User: What is the target, and where does the binder sit?

The target sequence is: MVKVKLFATLIGFTGKRAMEINGVKTVRELLDKMDELFPGFKKEIEKGFMILVNGRNIEHLQGPETPLKEDDTVSVFPPAGGG

The starting nanobody is: QVQLVESGGGLVQAGGSLRLSCAASGNLLDYVAVGWYRQTPGSQRELVATIVRIGSSYAGNTNYVDSVKGRFTISGDNAKNTVYLQMSSLKPEDTAVYYCNLEEIDEDDGGVYDYWGQGTQVTVSS

This is the structural model for those sequences.
Amino acid sequence: MVKVKLFATLIGFTGKRAMEINGVKTVRELLDKMDELFPGFKKEIEKGFMILVNGRNIEHLQGPETPLKEDDTVSVFPPAGGG
Amino acid sequence: QVQLVESGGGLVQAGGSLRLSCAASGNLLDYVAVGWYRQTPGSQRELVATIVRIGSSYAGNTNYVDSVKGRFTISGDNAKNTVYLQMSSLKPEDTAVYYCNLEEIDEDDGGVYDYWGQGTQVTVSS
Repeated sequence: MVKVKLFATLIGFTGKRAMEINGVKTVRELLDKMDELFPGFKKEIEKGFMILVNGRNIEHLQGPETPLKEDDTVSVFPPAGGG
Repeated sequence: QVQLVESGGGLVQAGGSLRLSCAASGNLLDYVAVGWYRQTPGSQRELVATIVRIGSSYAGNTNYVDSVKGRFTISGDNAKNTVYLQMSSLKPEDTAVYYCNLEEIDEDDGGVYDYWGQGTQVTVSS
């Protein structure tokens, strides 16, 4: 189980602050699954949301190919600025 | 440890206004989300509004539930480390205990730490 934490507009978009996702091996797979569950999710995060795996931004890891393991926490956090 | 103190609640007539404040003490991490929630007896806390803070600045990424859009505004004061909920055009159904919530992401272990204030009563009379 990967734990997903949602912030800002994503709470309203999904109706959830947090959820658990099974069966994903990378951040890319997680985002695909989230978009499947909540149509438009990928488009919403393209507004510049950051993705943190265990507190580390994936831009400093392997990007969308960053591997995920059981009990990892993935936080989808909005960018500085904007509205 | 972060501590939150809410203030600004009280009794107000329908159509009136109140401004709630949530002052945070302690050293905050770089990725912080602050939200106002409200609760009536026998119900779960319901989200009202959120704002985010990145580094030392509230970023203006705000979100509201539909029932308060256009009436409530969430904002932050970086210098005072305080978040406000400006409530206007208040209705009796806005009567509740309002709680400030702060979540922050620990870059070392990935945990999300969750803090709550003590709550402040808002009562809107007709």

Expert: The target is molybdopterin converting factor, or one domain of it. Its site includes a hydrophobic patch of Phe7, Met50, Leu52 and Phe77, the charged Lys5 and Arg17, and the tail from Pro78 to Gly81. Numbering is sequential along each chain, not an antibody scheme. All structures and outcomes here are computed, with no experimental support.

User: Is the nanobody a worse binder after Tyr31 to Ile?

Expert: Yes, it is predicted to bind far worse. Tyr31, in CDR1, lies against the target's Met50 and Phe77, while the variant has no reliable pose. A shorter, branched chain probably cannot replace that ring.

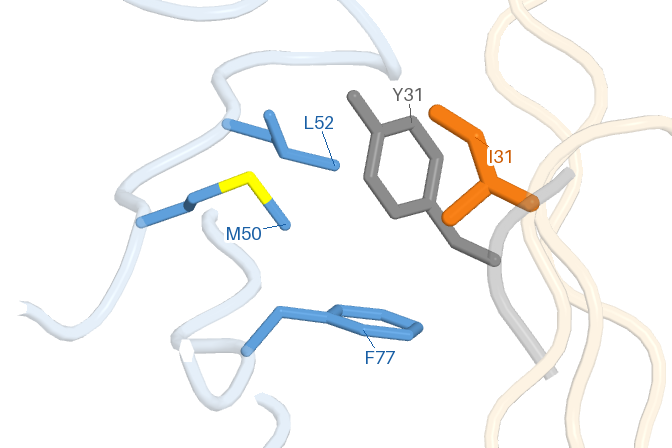
Tyr31 to Ile near target Met50, Leu52 and Phe77, with the old side chain gray, the new orange and the target blue. These views use one predicted model apiece and draw its polar contacts as dashes; the text goes by what most predictions agree on, which may be fewer bonds.

User: Would Ile54 to Gly leave binding unaffected?

Expert: No, predicted binding drops sharply. Ile54, in CDR2, rests on the target's Phe77 and Ala80. Glycine removes that hydrophobic cover, which may be why the model cannot place the variant confidently.

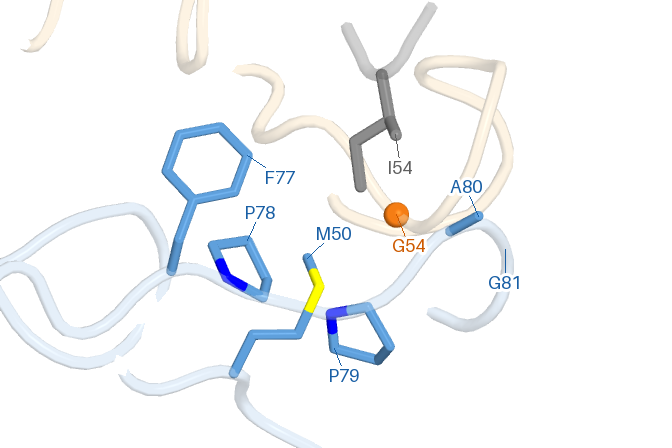
Ile54 to Gly, overlaid on the parent's pose, near target Phe77 and Ala80.

User: Is the effect of Gly110 to Arg positive, negative or null?

Expert: Negative, by prediction. Gly110, in CDR3, forms a backbone hydrogen bond with the target's Asn54. The variant's pose is uncertain; arginine may crowd the loop or restrict its shape.

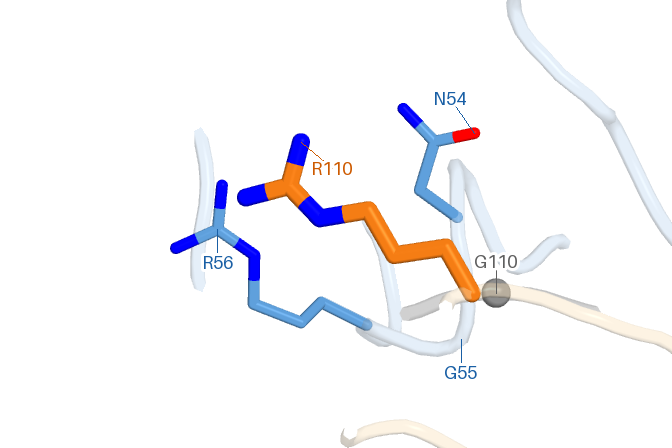
Gly110 to Arg near target Asn54, Gly55 and Arg56.

User: What comes of Asp114 to Glu?

Expert: No meaningful shift in predicted binding. Either acid at this CDR3 position forms a salt bridge with the target's Arg17. Binder Glu103 gains a bridge to target Lys5, while Gly110 loses its hydrogen bond.

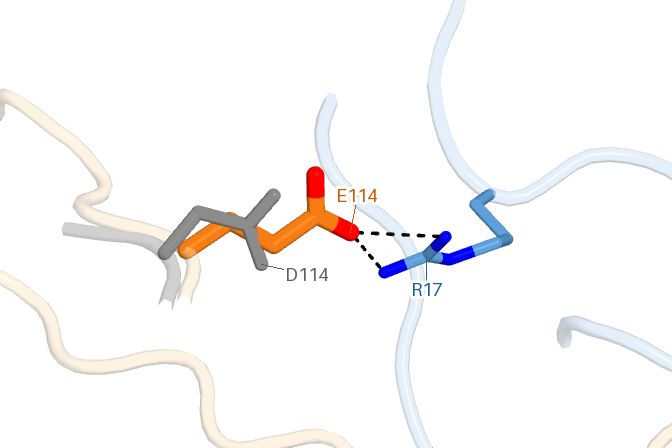
Asp114 to Glu beside target Arg17.

User: Does Glu107 to His make it a worse binder?

Expert: No, it is expected to bind about the same. Both CDR3 side chains only graze the target's Asn54, Gly55 and Arg56, so the charge seems dispensable. Binder Ala33 gains contact with target Phe77, and the Gly110 bond disappears.

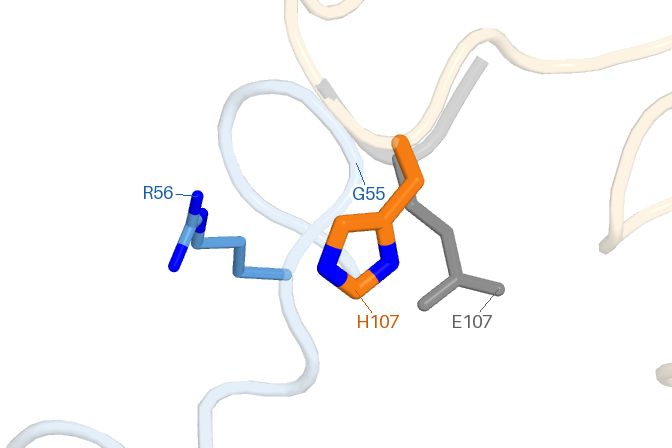
Glu107 to His near target Gly55 and Arg56.

User: Is binding unaffected by Tyr31 to Glu?

Expert: No, predicted binding falls steeply, with no dependable pose. A charge probably suits the target's nonpolar Met50 and Phe77 much less than a ring does.

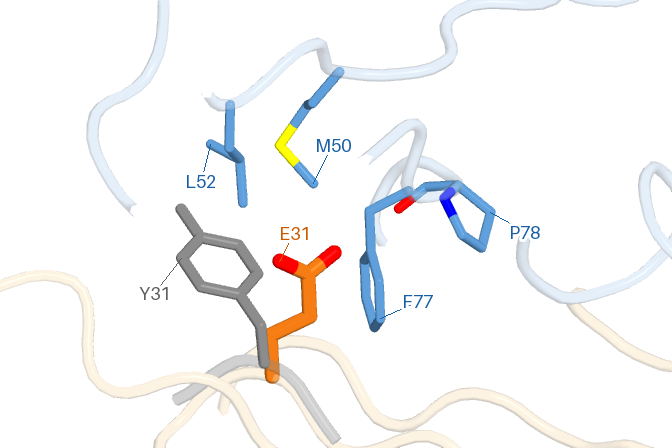
Tyr31 to Glu, overlaid on the parent's pose, near target Met50, Leu52 and Phe77.

User: Is Ile105 to Ala positive, negative or null?

Expert: Strongly negative in the prediction. Ile105, in CDR3, nestles against the target's Phe7, Leu52 and Phe77. Alanine likely leaves a gap there, and no convincing pose emerges.

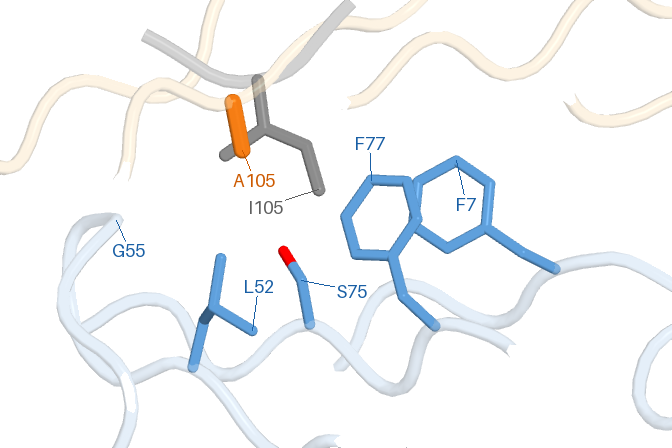
Ile105 to Ala near target Phe7, Leu52 and Phe77.

User: What is the outcome of Ile54 to Leu?

Expert: No meaningful change in computed binding. Leucine keeps the contacts with the target's Phe77 and Ala80 and adds Met50 and Pro79, though Gly110 loses its bond. Hydrophobic bulk seems to matter more here than branching.

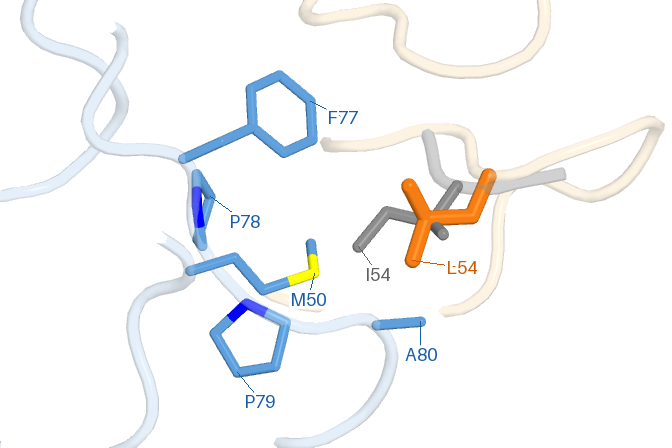
Ile54 to Leu near target Met50, Phe77, Pro79 and Ala80.

User: Is it a worse binder after Asn101 to Tyr?

Expert: Yes, it is modelled to bind worse. Asn101, in CDR3, hydrogen bonds to the target's Arg17. The variant cannot be placed reliably, perhaps because a large ring crowds that arginine.

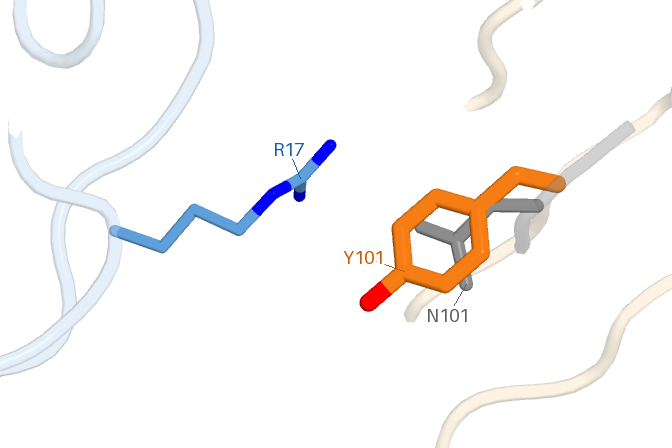
Asn101 to Tyr beside target Arg17.

User: Would Val52 to Leu leave binding unaffected?

Expert: No, predicted binding drops greatly. Val52, in CDR2, sits against the target's Phe77 and Pro78. Leucine gives no trustworthy pose, suggesting little room for a longer chain.

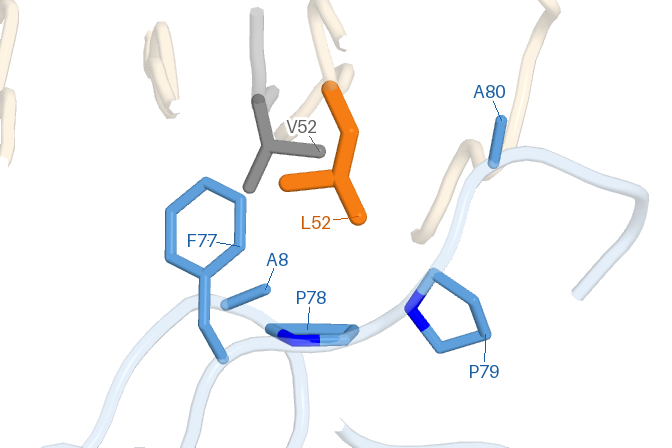
Val52 to Leu near target Phe77 and Pro78.

User: Is the effect of Ala33 to Gln positive, negative or null?

Expert: Positive, by prediction. This CDR1 residue keeps its contact with the target's Phe7, and the new amide hydrogen bonds to the backbone of Ala8, which alanine's methyl cannot do. That plausibly explains the gain. Gln33 joins the parent sequence.

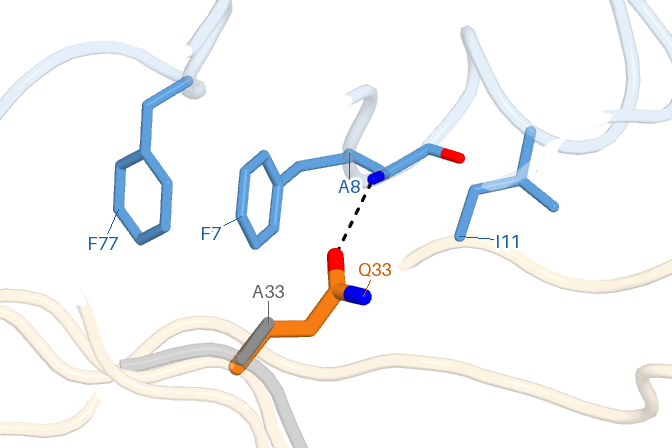
Ala33 to Gln near target Phe7 and Ala8.

User: What does Val52 to Ser do to binding?

Expert: It brings a predicted improvement, and the parent sequence takes on Ser52. Serine keeps the contact with the target's Phe77 but here loses Pro78. Contacts alone don't explain the gain, though the leucine result also suggests a cramped spot.

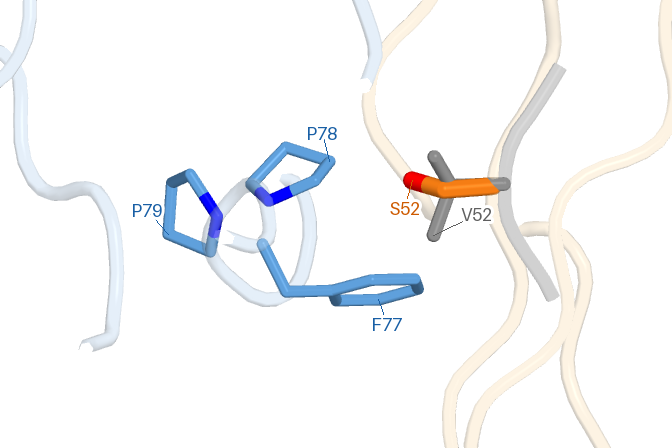
Val52 to Ser near target Phe77, Pro78 and Pro79.

User: Does Val32 to Ile make it a worse binder?

Expert: Yes, far worse in the prediction, with no reliable pose. Val32 only brushes the target's Phe77, so contacts explain little. The extra bulk may disturb CDR1 between Tyr31 and Gln33.

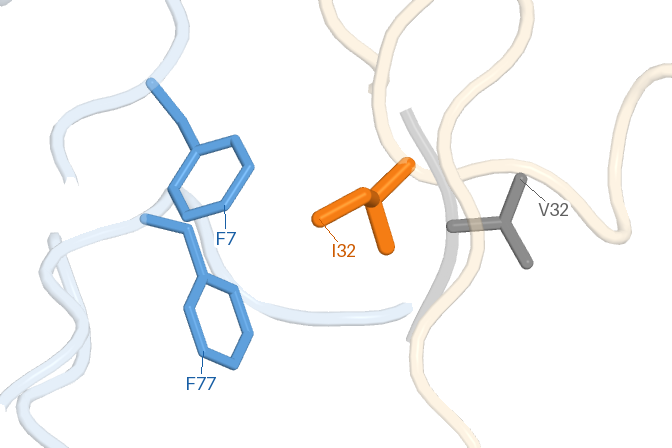
Val32 to Ile near target Phe7 and Phe77.

User: Is binding unaffected by Ile105 to Leu?

Expert: No, computed binding falls sharply. Isoleucine's packing on the target's Phe7, Leu52 and Phe77 gives way to glancing contact with Leu52, Gly55 and Ser75. Binder Glu103 gains packing against target Arg17, and Gly110 loses its bond. The two side chains are isomers, so shape appears to matter as well as size.

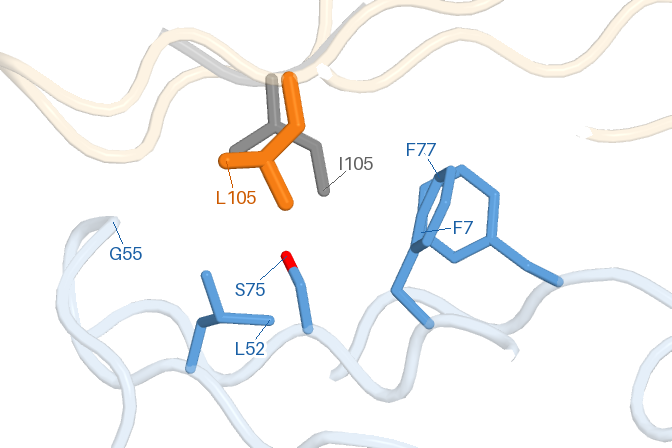
Ile105 to Leu near target Phe7, Leu52, Ser75 and Phe77.

User: Is Asp109 to Glu positive, negative or null?

Expert: Strongly negative, as modelled. Asp109, in CDR3, skims the target's Asn54, whereas glutamate makes no stable contact. The Gly110 bond goes too, but neutral steps also lose it, so the contacts don't account for so large a drop.

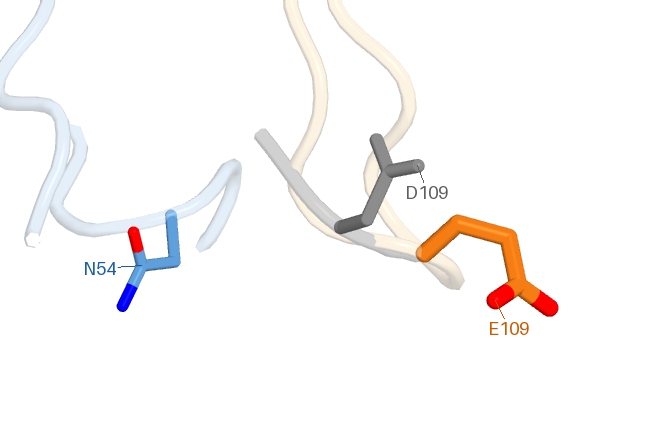
Asp109 to Glu near target Asn54.

User: What is the outcome of Tyr31 to Phe?

Expert: A large predicted reduction. In the current parent, Tyr31 covers the target's Met50, Leu52 and Phe77. Phenylalanine keeps the ring yet yields no dependable pose. The hydroxyl therefore seems to matter, although no hydrogen bond to the target explains why.

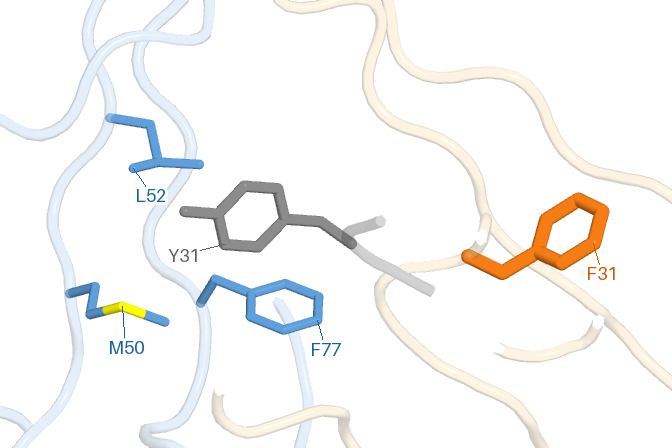
Tyr31 to Phe, overlaid on the parent's pose, near target Met50, Leu52 and Phe77.

User: Is it a worse binder after Gln33 to Met?

Expert: Yes, it is expected to bind far worse. Methionine touches the target's Phe7 and Ala8 but cannot keep the hydrogen bond, and binder Leu47 loses contact with target Ile11. This suggests that glutamine helps through its amide more than its length.

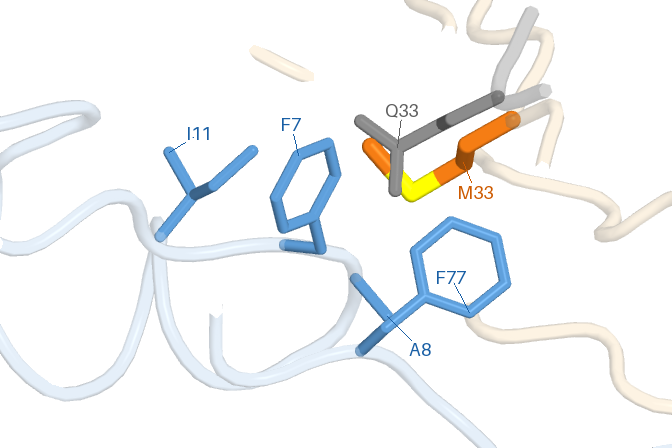
Gln33 to Met near target Phe7, Ala8 and Ile11.

User: Would Arg53 to Phe leave binding unaffected?

Expert: No, predicted binding rises, and Phe53 enters the parent sequence. Both CDR2 side chains have only marginal contact with the target's Phe77, and the Gly110 bond is lost, so contacts don't explain the gain. An effect on loop shape is possible.

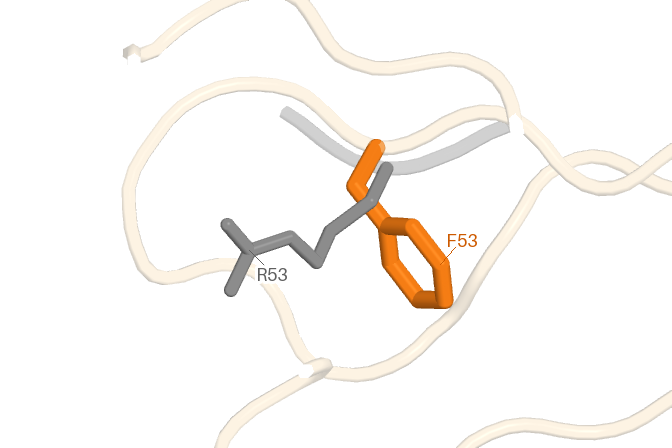
Arg53 to Phe, with no target residue near enough to be drawn.

User: Which design comes out best?

Expert: The one combining Ala33 to Gln, Val52 to Ser and Arg53 to Phe. It has a confidently modelled interface and is predicted to bind far better than the starting nanobody.

Its sequence is: QVQLVESGGGLVQAGGSLRLSCAASGNLLDYVQVGWYRQTPGSQRELVATISFIGSSYAGNTNYVDSVKGRFTISGDNAKNTVYLQMSSLKPEDTAVYYCNLEEIDEDDGGVYDYWGQGTQVTVSS

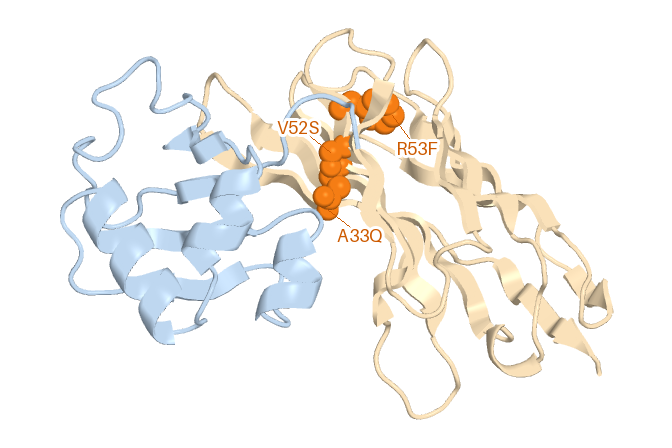
The final complex, with the target pale blue, the binder pale orange and the substituted side chains as orange spheres.

User: What does this target want from a binder?

Expert: The predictions favor closely fitted cover for the hydrophobic patch around the target's Phe77. On the binder, that means tyrosine at 31, isoleucine at 105, and isoleucine or leucine at 54. They also favor a small serine at 52, which touches target Phe77 and Pro78 in the final model, and glutamine at 33 to reach the backbone of target Ala8. The target's Arg17 is met by binder Asn101, Glu103 and an acid of either length at 114. Phenylalanine is preferred to arginine at 53, for unclear reasons.

The predictions argue against stripping the side chain at 54, adding bulk at 32, 52, 101 or 110, making 33 nonpolar, or lengthening Asp109. Even close chemical relatives fare badly at 31 and 105, so the patch appears to need particular side chains, and hydrophobicity alone is not enough.